A minibinder for a GNAT family acetyltransferase

The target is a GNAT family acetyltransferase from Gammaproteobacteria, with the sequence: MNGTIEISHLREFPQWVKTVAAWHHQEWLRSFRAGGERASREEVGADIREREHNLRAHFDTDPIPATFIAHLPSVAEEARVPVGSVSLVFYQFTKSRKPSEWVTNLFVEPEHRCRGVGQQLLNYIETYAEGHGLAQLRLYTRDKAAYYQKRDWTFTHNGLVQGNAVSVLEKRVGAER

The starting binder, which is the first reference for comparison, has the sequence: MNIEITAIIPKKNGIYEFKVRLDDKDEKTFEVSKDEDGNTLVFGPDDITEEVLIEVVKEIEKQYGLDFGVKVKSQ

Structure prediction before any mutation:
């Protein structure tokens, strides 16, 4: 049940890029895109194609940026079901701030929520980051700060993303040996 | 509250710093950038509250004719 998912780099399942792009388009940017002037069918399609392009660009980078996909295993490979995703990306701020690695686009299919998939994706990304020598991860969230704080993420400051108030949290990975 | 924008400093990669003085106190830095998905991000100092952050961003929008899409609904 909640221990049977597999997590892979999305490059191993390129057929799921459209699915992941659609998840990301619907989840965050749709609430931002309530304005009508950019809601044409052509504009929606262009957004999804751009997200597909960016996800495919993650196939060739080492180790970051990267996107990982959670999926239900099956004897038949084509019967595997994608159920969630998470990305690890690199934002470079100004010279006065050091670059940082960000966990973004954590998504779990509604039918699979509250079954540990999100936690397994987070554990995976933290282990991945540690294994590649990254020391600190950041994320932002509109309404799930408590969820992350229970998992040893620390609130640092408020921000705005597309006009929505968010909490920024960080977590040190790579606990010393 | 009194919000004074004292400087706008363009940085690399399309990032802008806004230097802002709140109630005649020390200058604070607010950073405007975009993420990989094209979302506009605004971050301020860690001691800023959500409400003050929104007020600062609205003042920047007003003075510079910008639209950051702040979600606080009008009446």

All structures and binding outcomes described here are computational predictions, and none has been measured experimentally.

The first variant changes binder Leu53 to His and Val70 to Tyr. Leu53, in the helix, rests against target Gly159 and Leu160, while Val70, in a loop, grazes target Leu160 and Gly163. The pair is predicted to destabilize the complex severely. No reliable bound arrangement emerges, so new contacts cannot be assigned. A polar histidine may suit the nonpolar patch poorly, or the tyrosine may be too large.

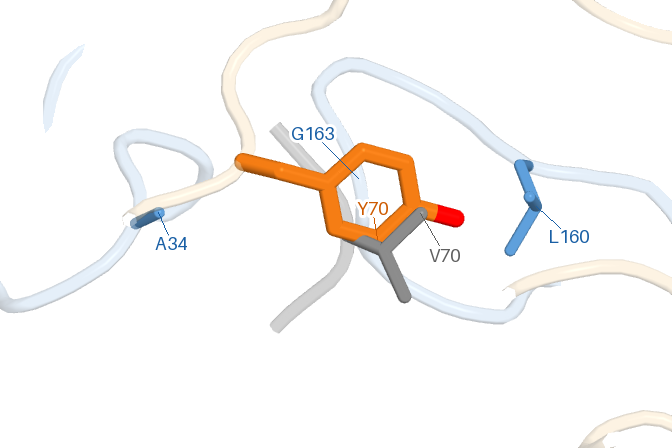
Val70 to Tyr, with the old side chain in gray, the new one in orange, and target Ala34, Leu160 and Gly163 in blue. Here and below, any dashes link polar atoms that lie close in one sampled model; the text follows the consensus of the predictions, so the two can differ.

Gly69 to Lys alters a binder loop residue that lightly touches target Gln162 and Gly163. Predicted binding is greatly reduced. Again the binder cannot be placed with confidence. The loop may depend on the small size of glycine or on its unusual backbone freedom.

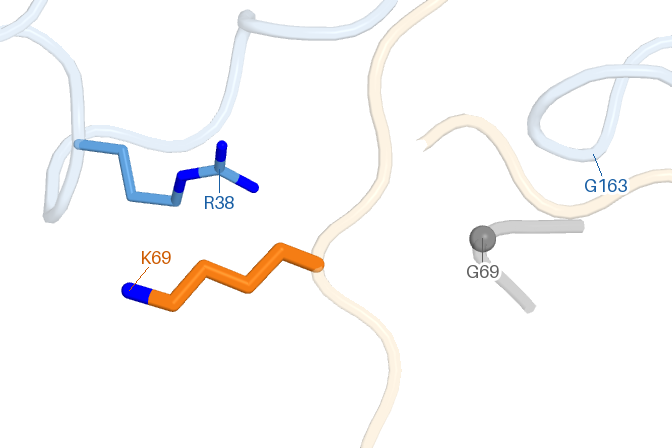
Gly69 to Lys, superimposed on the reference pose, near target Arg38 and Gly163.

The next variant combines Asp37 to Glu with Thr40 to Ser. Binder loop residue Asp37 forms a salt bridge with target Arg51 and a hydrogen bond to target Asn105, and Thr40, in the fourth strand, bonds through its backbone to target Gln162. The combination is predicted to be deleterious. Both new residues keep these interactions, but binder Glu31 loses contacts with target Phe93 and Thr94, and binder Asp46 leaves target His157. The contacts at the mutated sites do not explain the result.

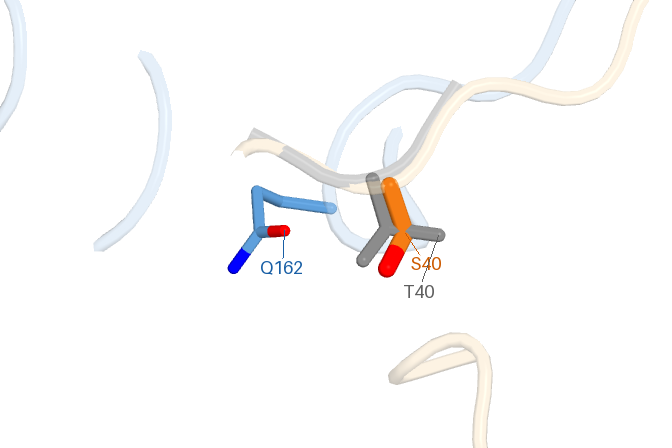
Thr40 to Ser beside target Gln162.

Glu31 to Ser and Leu41 to Tyr are made together. In the binder's third strand, Glu31 lies against target Phe93, hydrogen bonds to target Thr94 and pairs with target Arg97; in the fourth, Leu41 touches target Tyr91. The changes are predicted to be neutral, and the reference stays. Ser31 only brushes Thr94, whereas Tyr41 meets target Phe93, Tyr140 and Val161, and binder Asp35 loses its bond to Tyr140. Gains and losses may cancel.

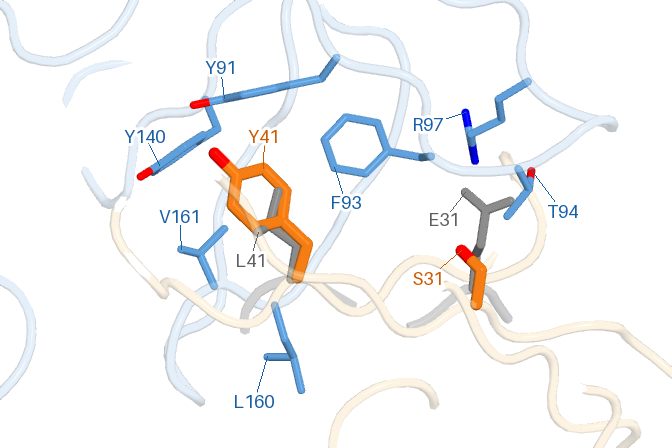
Leu41 to Tyr and Glu31 to Ser among target residues including Tyr91, Phe93, Thr94, Arg97 and Tyr140.

Lys11 to Phe replaces a residue of the binder's first strand that leans on target Thr94. This mutation is predicted to stabilize the complex, and the variant becomes the reference. Phe11 touches the same threonine, and new contacts appear between binder Ile15, Ser33 and Glu36 and target Gln92, Phe93 and Asn54, respectively, although a few others lapse. A rigid, uncharged ring may seat the sheet against this target loop better than a flexible lysine does.

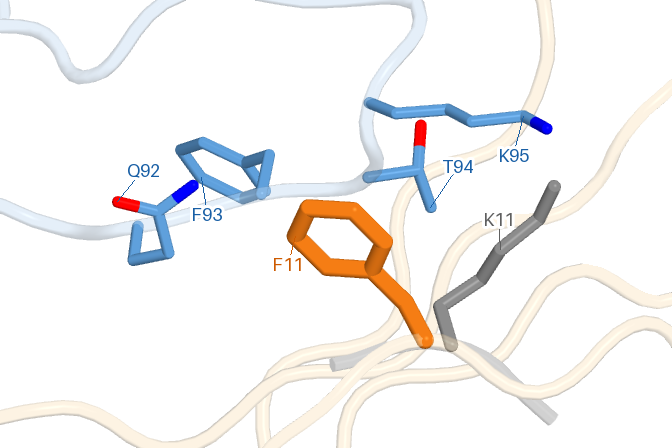
Lys11 to Phe alongside target Gln92, Phe93, Thr94 and Lys95.

With Phe11 in place, binder Glu31 is changed to Phe. Here the glutamate has a hydrogen bond to target Thr94 and a salt bridge with target Arg97. Predicted binding is essentially unchanged, and the mutation is not kept. The ring lies against target Phe93 and Arg97, so aromatic packing plausibly makes up for the missing polar bonds.

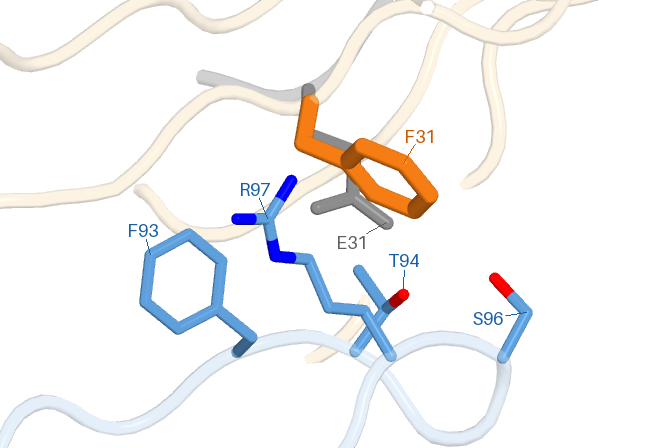
Glu31 to Phe facing target Phe93, Thr94, Ser96 and Arg97.

Glu31 to Met replaces the same binder partner of target Thr94 and Arg97. It is predicted to be damaging. Methionine touches target Phe93 but engages neither of those residues, which suggests that it compensates less fully than the ring does.

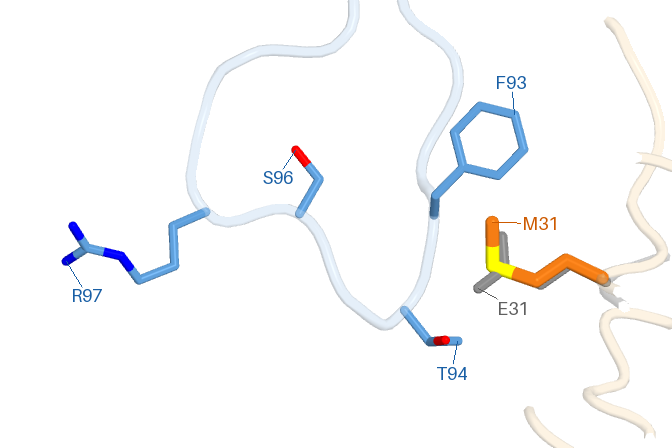
Glu31 to Met facing target Phe93, Thr94, Ser96 and Arg97.

Another variant joins Ile15 to Gln with Glu31 to Leu. Ile15, in the binder's second strand, covers target Gln92, Phe93 and Thr94, and Glu31 bonds to target Thr94 and Arg97. Predicted binding is reduced. Gln15 touches Phe93 and hydrogen bonds to the backbone of Gln92 and Phe93, while Leu31 rests on Arg97. Neither holds Thr94, and the new bonds may not repay the cost of removing water from an amide. The share of each mutation is unknown.

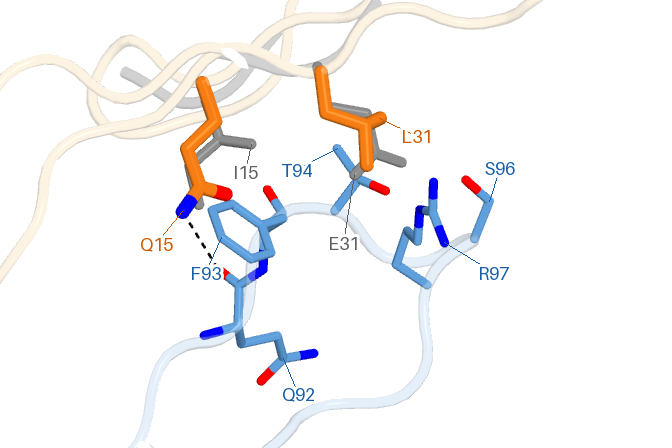
Ile15 to Gln and Glu31 to Leu with target Gln92, Phe93, Thr94, Ser96 and Arg97.

Glu36 to Tyr is paired with Glu50 to Gln. Glu36, in a binder loop, touches and hydrogen bonds to Asn54 and His58 of a target helix, while Glu50, in the binder helix, contacts target Ala165. The pair is predicted to be advantageous, and both mutations join Phe11 in the reference. Tyr36 keeps a bond to His58 and spreads across target Pro65, Val89 and Tyr91. Gln50 adds contact with target Asn158 and a bond to the backbone of target Gly159. Tyrosine seems well matched to a largely nonpolar patch with a polar rim, but either mutation could supply the gain.

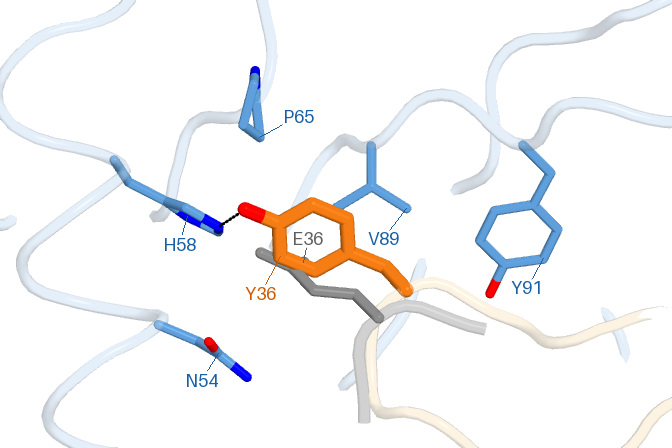
Glu36 to Tyr among target Asn54, His58, Pro65, Val89 and Tyr91.

Thr40 to Pro and Gly44 to Ala follow in one variant. Both binder residues hydrogen bond through their backbones, Thr40 to target Gln162 and the loop residue Gly44 to target Arg97. The result is predicted to be strongly deleterious. Pro40 only skims target Leu160, Val161 and Gln162, Ala44 bonds instead to target His157 and Asn158, and binder Glu31 lets go of target Thr94. The pairing between binder and target strands appears to be disturbed.

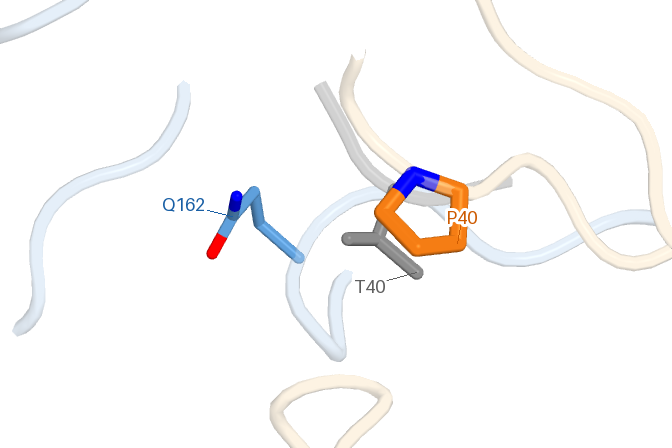
Thr40 to Pro beside target Gln162.

Pro45 to Tyr and Phe68 to Leu alter two binder loops. Pro45 grazes target Arg97, and Phe68 shares a backbone hydrogen bond with target Gly163. Together they are predicted to be tolerated, but they are not retained. Tyr45 finds no lasting partner, and Leu68 makes only faint contact with target Gln162 and Gly163. New contacts elsewhere, including a bond from binder Gln50 to target Val166, may offset the loss.

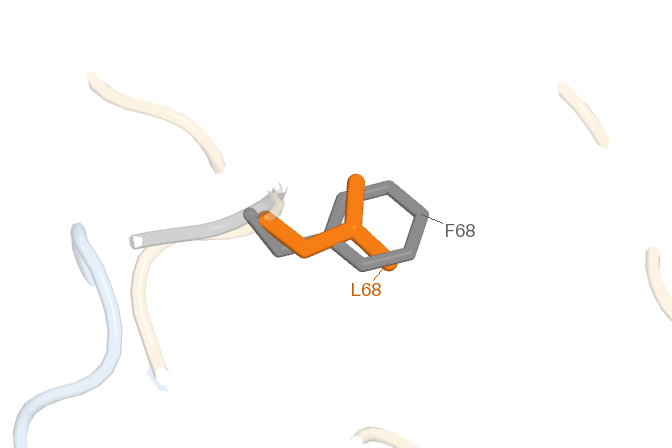
Phe68 to Leu, with no target residue near enough to be drawn.

Thr29 to His changes a residue of the binder's third strand that just reaches target Ser96. The mutation is predicted to be neutral and is set aside. His29 has no persistent target contact, as expected of a peripheral site. Binder Glu17 loses its hold on target Thr94 without evident cost.

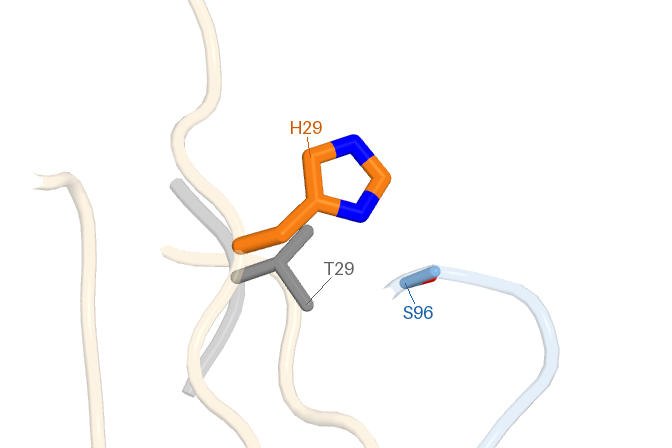
Thr29 to His near target Ser96.

Gly44 to Ala is now made alone, where the binder backbone bonds to target Arg97. It is predicted to destabilize the complex. Ala44 pairs with the backbone of target Asn158 instead, while bonds from binder Glu17 to target Ser96 and from binder Glu31 to the backbone of target Thr94 disappear. The added methyl group may reshape the loop and shift the binder.

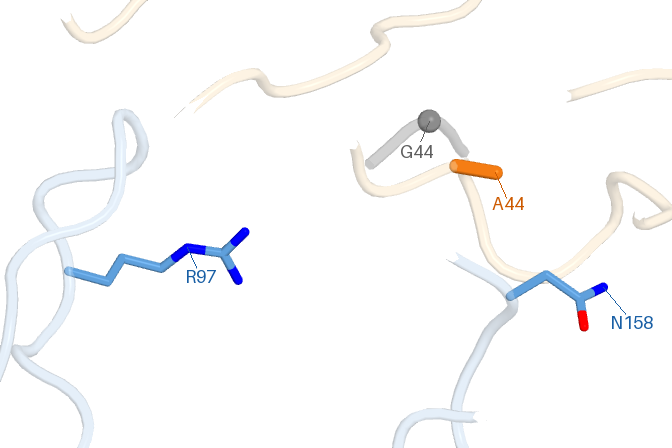
Gly44 to Ala with target Arg97 and Asn158.

Thr40 to Pro is likewise made alone, at the binder residue whose backbone bonds to target Gln162. Predicted binding is sharply reduced. Pro40 sits against Gln162 and keeps the bond between the two backbones, but the other backbone bond is lost. Proline has no amide hydrogen to donate and restricts the chain, which probably suits this strand poorly.

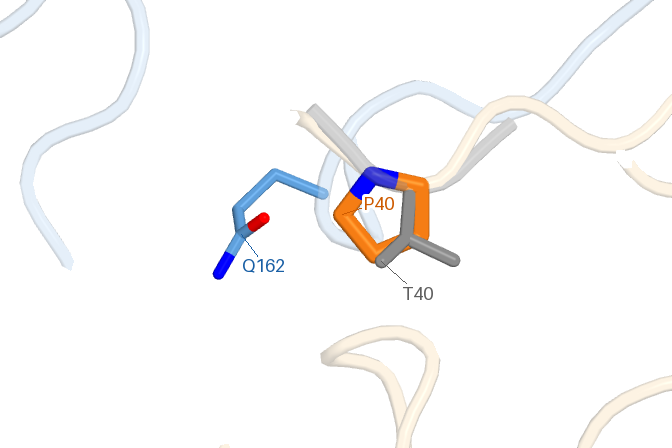
The single mutation Thr40 to Pro next to target Gln162.

Phe11 to Tyr adds a hydroxyl to the binder ring resting on target Thr94. The change is predicted to be tolerated, and the reference keeps Phe11. Tyr11 makes the same contact, suggesting that the hydroxyl adds little to what the ring provides.

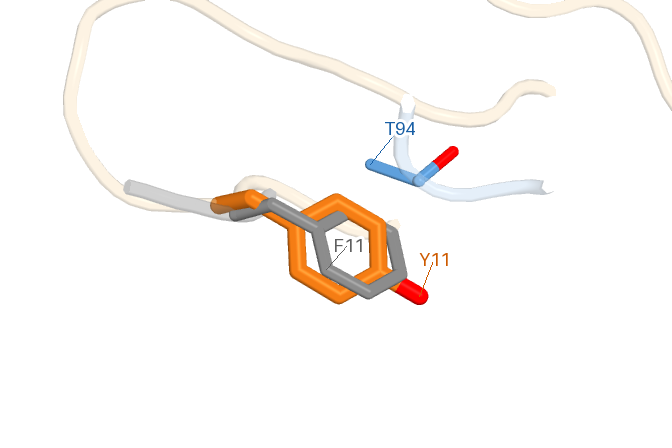
Phe11 to Tyr beside target Thr94.

Asp35 to Ile replaces a residue in the binder's third strand that touches target Tyr91 and hydrogen bonds to target Tyr140. It is predicted to be highly damaging. Ile35 contacts both tyrosines and target Val161, but its side chain cannot accept a hydrogen bond. Binder Glu17 and Glu31 also lose bonds to target Ser96 and Thr94, respectively. Extra nonpolar contact apparently cannot replace a small, well placed polar group.

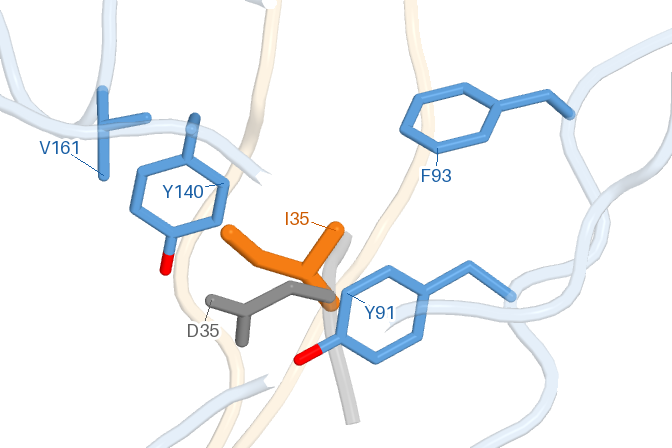
Asp35 to Ile among target Tyr91, Phe93, Tyr140 and Val161.

Thr40 to Pro is next combined with Asp46 to Glu. Binder Thr40 bonds to target Gln162, while Asp46, in a loop, forms a salt bridge with target Arg97 and touches target His157. The variant is predicted to be deleterious. Both new residues make only glancing contact, Pro40 around Gln162 and Glu46 with target Thr156 and His157. The penalty is smaller than for proline alone, a difference the contacts do not explain.

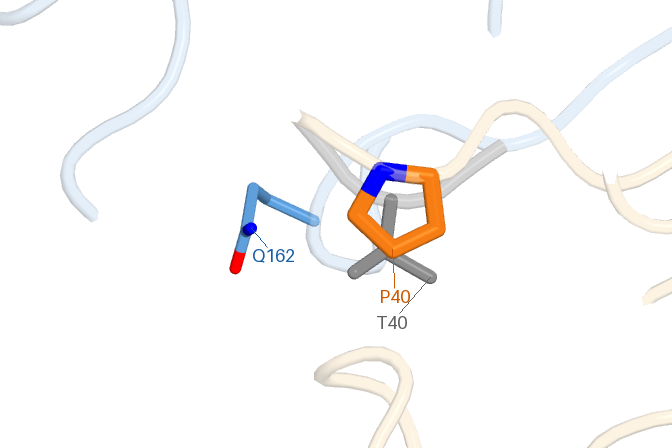
Thr40 to Pro near target Gln162.

Thr40 to Pro is also paired with Gln63 to Glu. Unlike Thr40, with its bonds to target Gln162, Gln63 in the binder helix has no regular target partner. This variant is predicted to destabilize the complex greatly. Glu63 gains no partner, and Pro40 again lies against Gln162 with only part of the backbone bonding. The proline is the likely cause, since it has a similar effect alone.

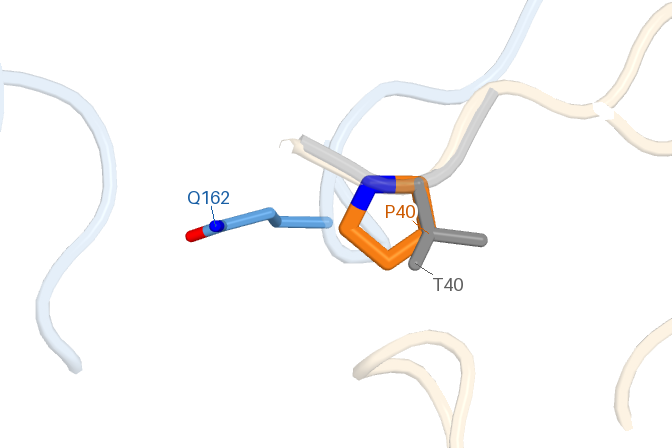
Thr40 to Pro with target Gln162.

The best design overall carries Lys11 to Phe, Glu36 to Tyr and Glu50 to Gln. Its predicted binding is greatly improved over the start, and its interface is modelled with confidence. Its sequence is: MNIEITAIIPFKNGIYEFKVRLDDKDEKTFEVSKDYDGNTLVFGPDDITQEVLIEVVKEIEKQYGLDFGVKVKSQ

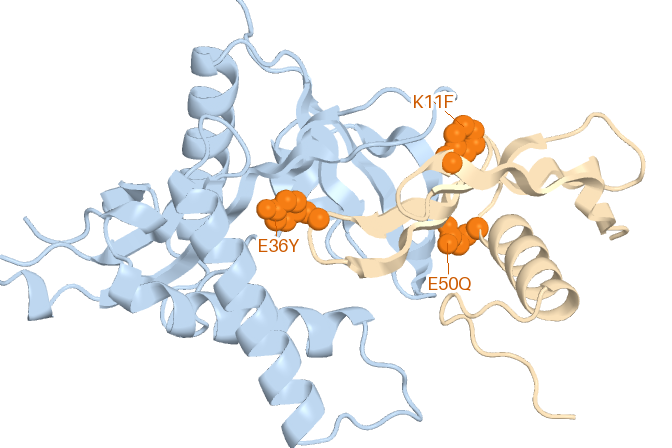
The whole final complex, with the target in pale blue, the binder in pale orange and the side chains that differ from the start as orange spheres.

The predictions favor a binder that pairs a strand with the target backbone, through binder Thr40 and Val42 opposite target Gln162 and Leu160. Nonpolar side chains flank this pairing: binder Leu41 and Phe43 meet target aromatics including Tyr91, Phe93 and Trp102, and binder Leu53 and Val57 cover Leu160. None of these four is varied alone, so their roles rest mainly on the modelled structure. Nearby, the favored design has Asp35 bonded to target Tyr140 and Asp37 paired with target Arg51.

Around this center, the predictions favor an aromatic ring, Phe or Tyr, at binder position 11 against target Thr94. They also favor binder Tyr36 and Gln50 as a pair, each combining packing with a hydrogen bond. Binder position 31 accepts either a glutamate that makes polar bonds or a phenylalanine that lies against target Phe93 and Arg97.

On the binder, the predictions disfavor proline at position 40, isoleucine at 35, methionine at 31, and the larger residues tried in place of Gly44 and Gly69. They also disfavor His53 with Tyr70, Gln15 with Leu31, and even the conservative pair of Glu37 with Ser40. Added packing is expected to help most where it leaves the strand pairing, the glycine loops and the polar contact with target Tyr140 intact.